# Designing a minibinder against a Bacteroidota S23 ribosomal protein

The target was the S23 ribosomal protein from Bacteroidota, or possibly one domain of it.

Target sequence: MKRFEDLEVYQKAFEFSIKIYKITSSKIFDSNIKNQIQRAVLSIPLNIAEGFELQSNKQFVKFLYISKGSSGEVRSLLRICERLEYLESKNVQELIIESENISKQLSKFINYLKRSEIY

Starting binder: QEERSFLSPVQVRAIVEILREAGLSDEEIVSVLEEIAKNASGPKAASWLRRLAESGDPDIVAIVLKLLRRQ

Predicted structure:
């Protein structure tokens, strides 16, 4: 049975969201920055799931673009967290790489869907 | 933007699963859902809660009950 939970990009976004929540639970974080990064990271898997359930490749692509934009927002917020010294540069570098990999995987999936005969 | 204020049952289930694996309590999860659905009020909020309750997922129903108590 095919489900959005079976998509590799969803699984990566799911695990990435858990990582961000755990690392940003420290009280050192300003509450506004914490809320912004947590909302942005949740948007990634949420829009993959919503787009998949619409059962339309055109609608799915629209939602995957939203997820991709959110991955970029997370990357920007991670650099801000680094500059504010909420996170060590080593940890930020690893998380940025993960965000970039998710973004690349979303782009590949979007291109696959656009080339589908049912698009 | 306004469609995101009223998360679908699929989106609510995904949030609950992610946040539970991150170690958040049900009360913390409800707080996250309230912030995301900040402009949920009146008939639109009632319709949204009904759709969530009709999902048939006991965990979602429990969250709906907690959201109602925070009115």
């Amino acid at each position: 049975m095919k489900r959005f939970e079976d998509l590799e990009v969803y699984q990566k976004a799911f695990e990435f969201s858990i990582k961000i929540y755990k690392i940003t639970s420290s009280k050192i974080f300003d509450s506004n920055i914490k809320n912004q990064i947590q909302r942005a990271v949740l948007s990634i898997p949420l829009n993959i799931a919503e787009g998949f359930e619409l059962q339309s490749n055109k609608q799915f692509v629209k939602f995957l673009y939203i997820s991709k934009g959110s991955s970029g927002e997370v990357r920007s917020l991670l650099r801000i967290c680094e500059r504010l010294e909420y996170l060590e540069s080593k940890n930020v570098q690893e998380l940025i790489i993960e965000s970039e990999n998710i973004s690349k995987q979303l782009s590949k999936f979007i291109n696959y869907l656009k080339r589908s005969e049912i698009y | 933007q306004e469609e995101r204020s009223f998360l679908s049952p699929v989106q609510v289930r995904a949030i609950v699963e992610i946040l539970r694996e991150a170690g958040l309590s049900d009360e913390e999860i409800v707080s996250v859902l309230e912030e995301i659905a900040k402009n949920a009020s009146g008939p639109k909020a009632a319709s949204w809660l009904r759709r969530l309750a009709e999902s048939g997922d006991p965990d979602i129903v429990a969250i709906v009950l907690k959201l109602l108590r925070r009115q």

Structures and outcomes alike were computed, so every ranking came from a prediction and none from an assay.

## Helix 1 and the loop before it

Round 1 made the substitution V10M in helix 1 of the binder, where the valine rested against target F4 and E53. The design ranked worse, and the starting sequence remained the template. Methionine kept both neighbours, but binder S8 lost its hydrogen bond to target E50 and binder I18 left target P45. The longer side chain may have shifted the helix without adding an interaction in return.

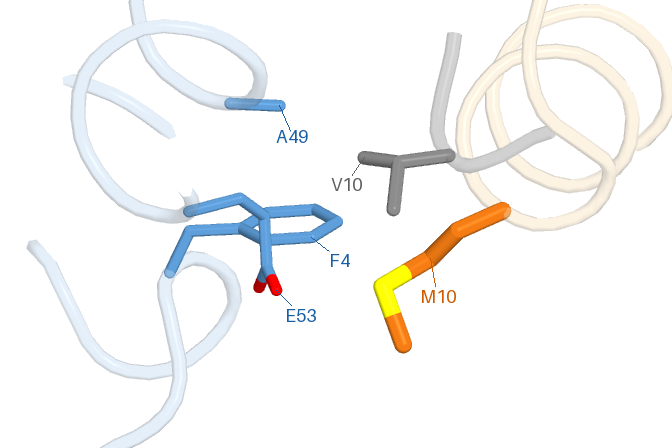
V10M beside target F4, A49 and E53, with the old side chain gray, the new one orange and target residues blue. Here and below, any dashes link polar atoms that lie close in one sampled model; only those that persist from model to model count as bonds in the text.

In round 2, L19M replaced a helix 1 leucine lying against target Y21 and L42. This was predicted to be strongly deleterious. The binder could no longer be placed with confidence, so one can only infer that leucine's branched shape suited this patch better than a flexible chain of similar size.

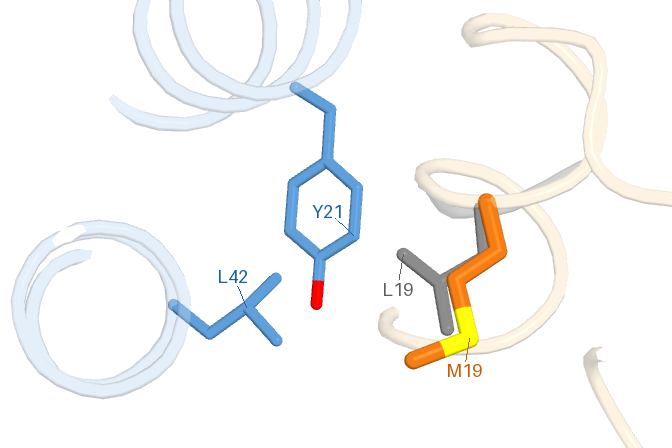
L19M with target Y21 and L42.

Round 3 tried R4S in the leading loop, where the arginine only grazed target N47. The substitution was predicted to be neutral and was not kept. Serine made no lasting contact, suggesting that the arginine had contributed little.

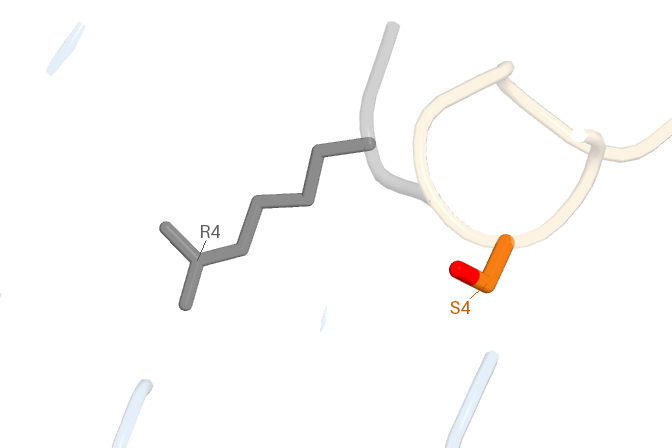
R4S, with the old binder laid onto the new pose and no target residue close enough to draw.

## Helix 2 opposite target R39

Round 4 introduced I36Y in helix 2, at an isoleucine that leaned on target R39. The design ranked better and became the template. Tyrosine preserved the packing and added a hydrogen bond to R39. It probably suited the arginine because it offered both a flat ring and a polar hydroxyl, where isoleucine offered only hydrocarbon.

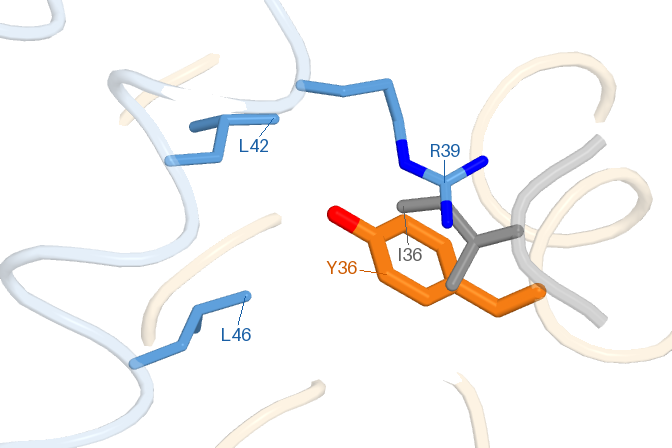
I36Y with target R39, L42 and L46.

## The surface around target F4, L46 and E50

Round 5 combined V10R, A14V and M15 in place of isoleucine (I15M), all in helix 1. Binder V10 had touched target F4 and E53, A14 had scarcely reached target Y10, F14 and L46, and I15 had sat against target L42 and L46. Together the substitutions were expected to help, and all three entered the template.

R10 kept valine's neighbours, reached target A49 and formed a salt bridge with target E50. V14 settled against target F4, Y10 and L46, M15 retained isoleucine's partners, and binder L7 gained contact with L46. Charge pairing and fuller hydrophobic packing were both plausible causes, but no single substitution could be credited.

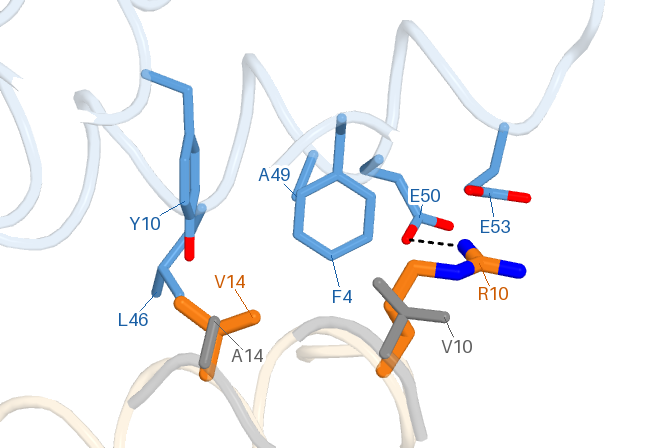
V10R and A14V with target F4, Y10, L46, A49, E50 and E53.

Round 6 paired R10N with A22I, at opposite ends of helix 1. R10 had bridged to target E50 while lying along F4, A49 and E53, and A22 had just brushed target I18, Y21 and K22. The pair ranked far worse. Although I22 now packed against target I18 and Y21, N10 hardly reached arginine's partners. Binder Q11 moved its hydrogen bond from the backbone of target L46 to N47, and binder M15 and E17 lost target L42 and F14, respectively. Losing arginine's reach and charge was a likely cause, though the bulkier I22 could also have displaced the helix.

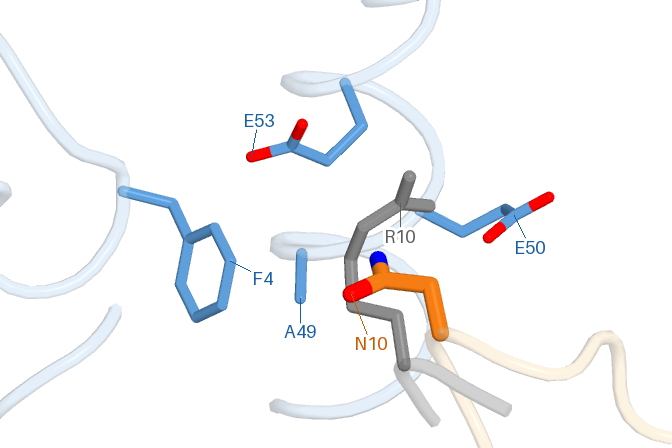
R10N with target F4, A49, E50 and E53.

In round 7, S8W replaced the loop serine that hydrogen-bonded to target E50, and E17Y replaced a helix 1 glutamate resting on target F14. The result was predicted to bind much worse. W8 lay against target E50 and F63 without the hydrogen bond, Y17 stayed on F14, and binder I18 parted from target I18. Binder E21 also moved away from the like charge of target E15, evidently without compensating. Either the missing bond or the added bulk might have been responsible.

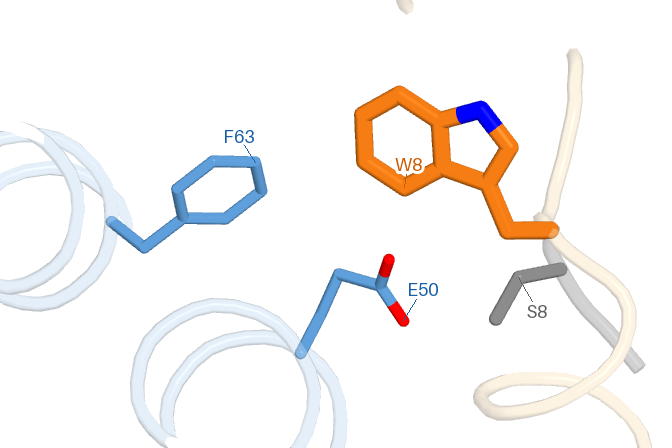
S8W with target E50 and F63.

Round 8 tested Q11M, removing a helix 1 glutamine that packed against target L46 and E50 and hydrogen-bonded to the L46 backbone. The design ranked about the same, and the template kept glutamine. Methionine reproduced the packing without the bond, which suggested that reach and shape mattered more here than the amide.

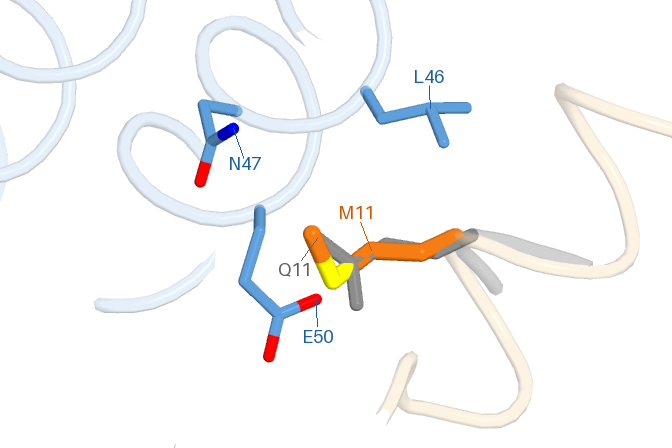
Q11M with target L46, N47 and E50.

## The hydrophobic face around target Y10, F14 and Y21

Round 9 brought together S8T, V14S and L19A. The loop serine had bonded to target E50, while in helix 1 V14 had contacted target F4, Y10 and L46, and L19 had met target Y21. The combination was expected to hurt badly. No reliable pose emerged, so there were no new contacts to interpret. Stripping hydrophobic surface from two helix positions was a reasonable explanation, although the threonine may have contributed.

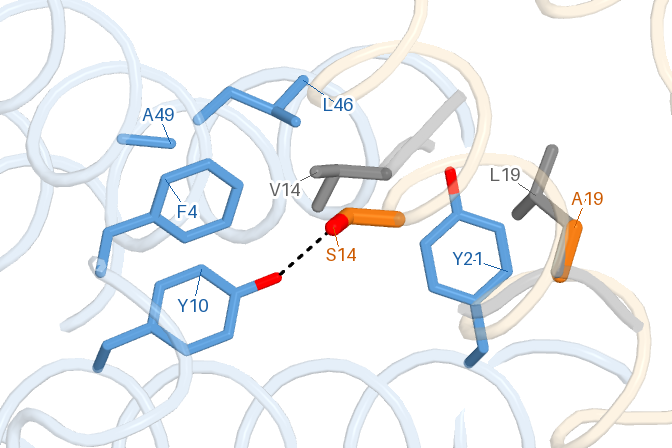
V14S and L19A with target F4, Y10, Y21, L46 and A49.

Round 10 made V14Q and M15A in helix 1 and E35Y in helix 2. V14 had sat among target F4, Y10 and L46, M15 had covered target L42 and L46, and E35 had only skimmed target R39. This design ranked far below the template. Q14 kept F4 and hydrogen-bonded to Y10 but lost L46, while A15 reached only L46. Y35 packed against R39 as binder Y36 lost that packing, and binder I18 lost target I18. The new interactions apparently did not repay the thinner hydrophobic contact.

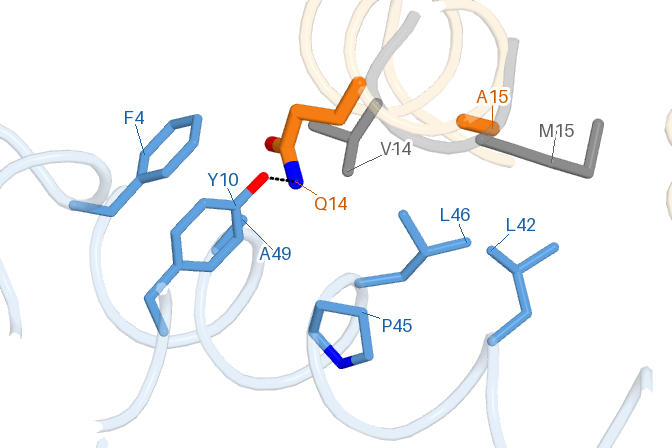
V14Q and M15A with target F4, Y10, L42, P45, L46 and A49.

In round 11, E17P changed only the helix 1 glutamate lying on target F14. It was predicted to be highly deleterious. Proline still touched F14, and binder V14 and Y36 gained target P45 and L42, respectively. However, binder L7 left target L46, and Q11 lost both its backbone hydrogen bond and its contact with target E50. Proline lacks the amide hydrogen needed within a helix, so it probably distorted helix 1.

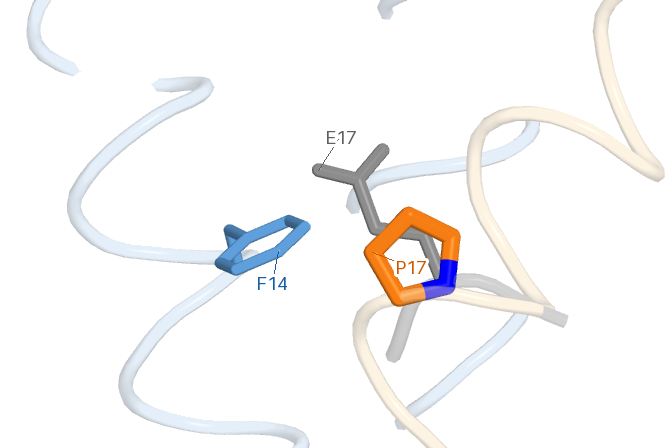
E17P with target F14.

## Binder positions outside the contact surface

Round 12 combined F6L in the leading loop with L68I in helix 4, where neither original residue had a stable contact with the target. The pair was predicted to be beneficial and was carried into the template. Neither new residue made a stable contact either, so the contacts did not explain the gain. An effect on the binder's own conformation was possible.

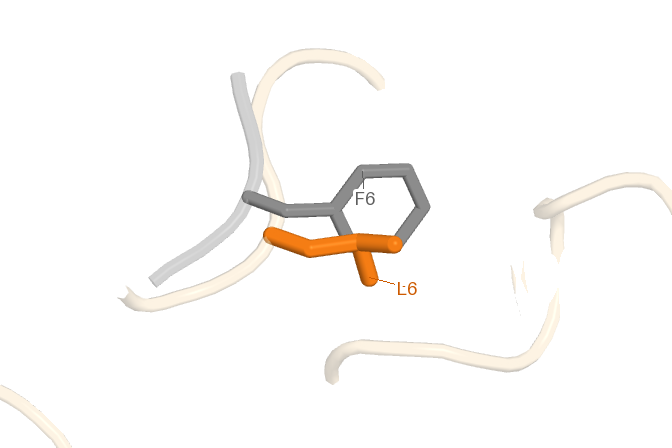
F6L, with no target residue near enough to be drawn.

## Along helix 1, from target E50 to target I18

Round 13 tried Q11N with E17W. Q11 had lain against target L46 and E50 and bonded to the L46 backbone, and E17 had rested on target F14. The design was predicted to bind far worse. N11 kept its bond and packing with L46 but fell short of E50, and W17 remained on F14. Binder R10 lost target A49, and binder I18 lost target P45. A shorter residue at 11, a large ring at 17, or both may have unseated the helix.

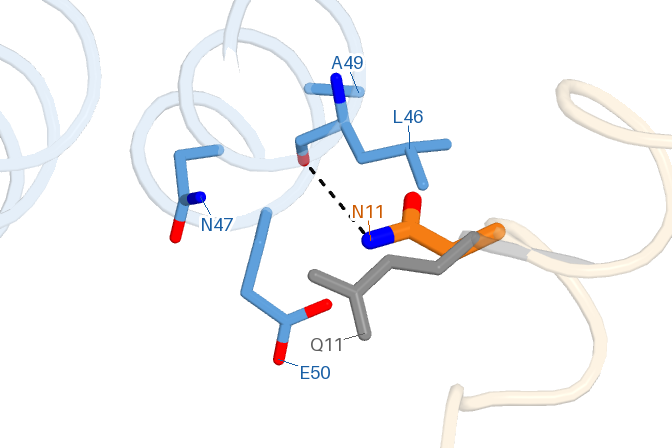
Q11N with target L46, N47, A49 and E50.

Round 14 introduced S8Y, I18F and V32W. S8 had bonded to target E50, binder I18 had nestled among target F14, S17, I18, L42 and P45, and V32 in helix 2 had just reached target Y21. These substitutions were expected to hurt severely. The complex had no confident arrangement. Crowding at the already enclosed position 18 seemed plausible, but the effects of the three aromatic residues could not be separated.

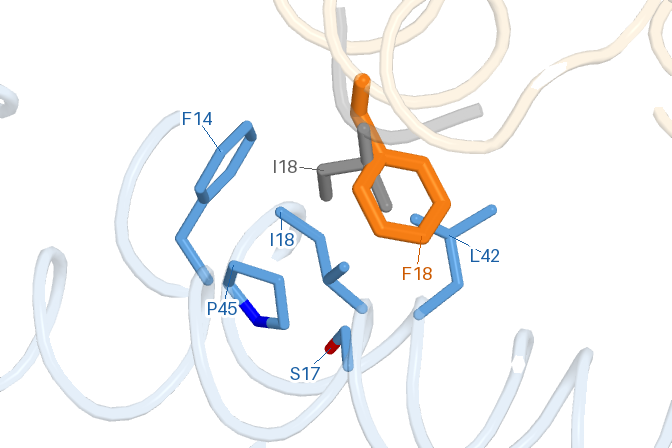
I18F with target F14, S17, I18, L42 and P45.

In round 15, Q11I replaced the glutamine on target L46 and E50, and V14I enlarged the valine among target F4, Y10 and L46. The variant ranked worse. I11 added target A49 but gave up the backbone hydrogen bond, and I14 exchanged target Y10 for F14. Binder R10 gained salt bridges to target E5 and E53 while leaving A49, and binder L7 and S8 lost their holds on target L46 and E50. The extra charge pairs seemingly could not offset the altered fit of the helix and loop.

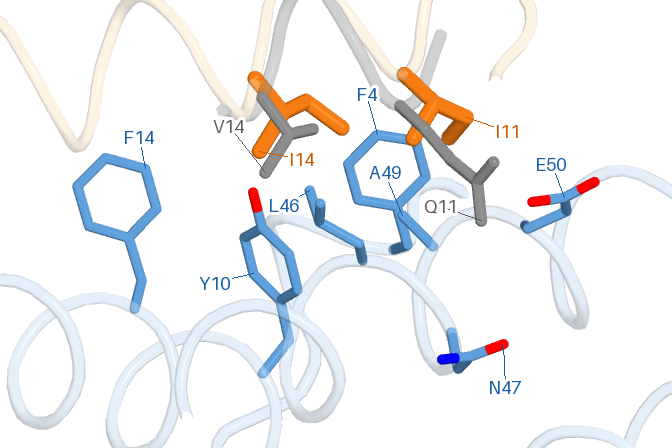
V14I and Q11I with target F4, Y10, F14, L46, N47, A49 and E50.

Round 16 paired E21K with A62R. Binder E21 had packed against target F14 and I18, close to the like charge of target E15, whereas A62 in helix 4 had no regular target partner. The pair was predicted to be neutral and was not adopted. K21 kept the packing and removed the like-charge pairing, while R62 made no lasting contact. The repulsion had probably cost little.

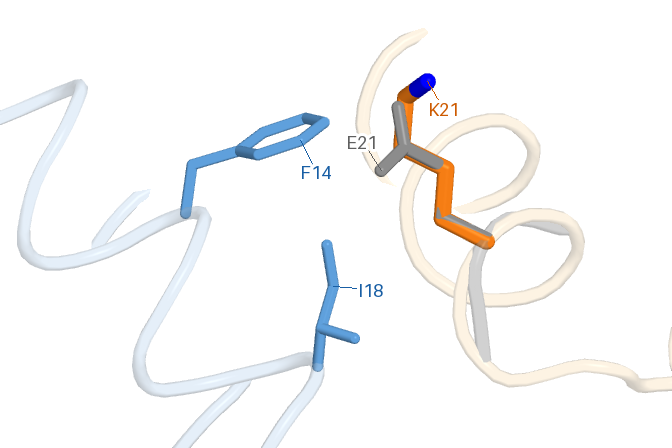
E21K with target F14 and I18.

## The whole interface

The best design was the template from round 12, which carried F6L, V10R, A14V, I15M, I36Y and L68I. It ranked far better than the start, and its interface was predicted with confidence.

Final binder: QEERSLLSPRQVRVMVEILREAGLSDEEIVSVLEEYAKNASGPKAASWLRRLAESGDPDIVAIVLKLIRRQ

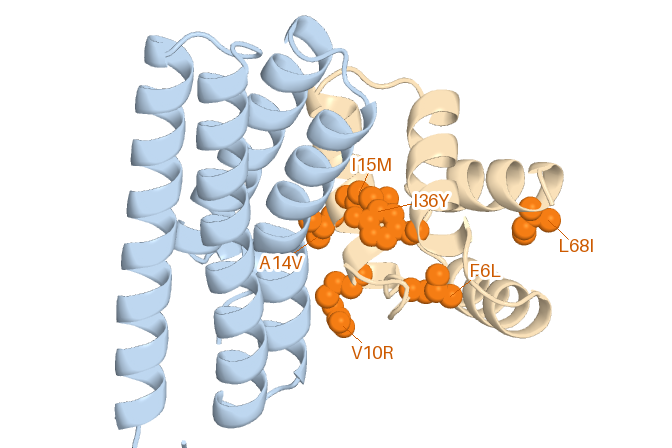
The final complex, with the target pale blue, the binder pale orange and side chains that differ from the start as orange spheres.

The predictions favored an unbroken helix 1 presenting medium-sized hydrophobic side chains. Valine at 14 fitted target F4, Y10 and L46, methionine at 15 met target L42, isoleucine at 18 sat among target F14, I18, L42 and P45, and leucine at 19 covered target Y21 and L42. Around that core, they favored a long cation at 10 and a small hydrogen-bonding serine at 8, both engaging target E50, and a tyrosine at 36 against target R39. Position 11 accepted glutamine or methionine, and position 21 appeared to accept a long side chain of either charge.

The clearest things to avoid, each tested alone, were proline at 17 and methionine at 19 or 10. With less certainty, because they came in combinations, the predictions also disfavored aromatic rings at 8, 17 and 18, polar residues at 14, and shortened side chains at 10, 11, 15 and 19. New contacts generally did not help when established ones were lost along with them.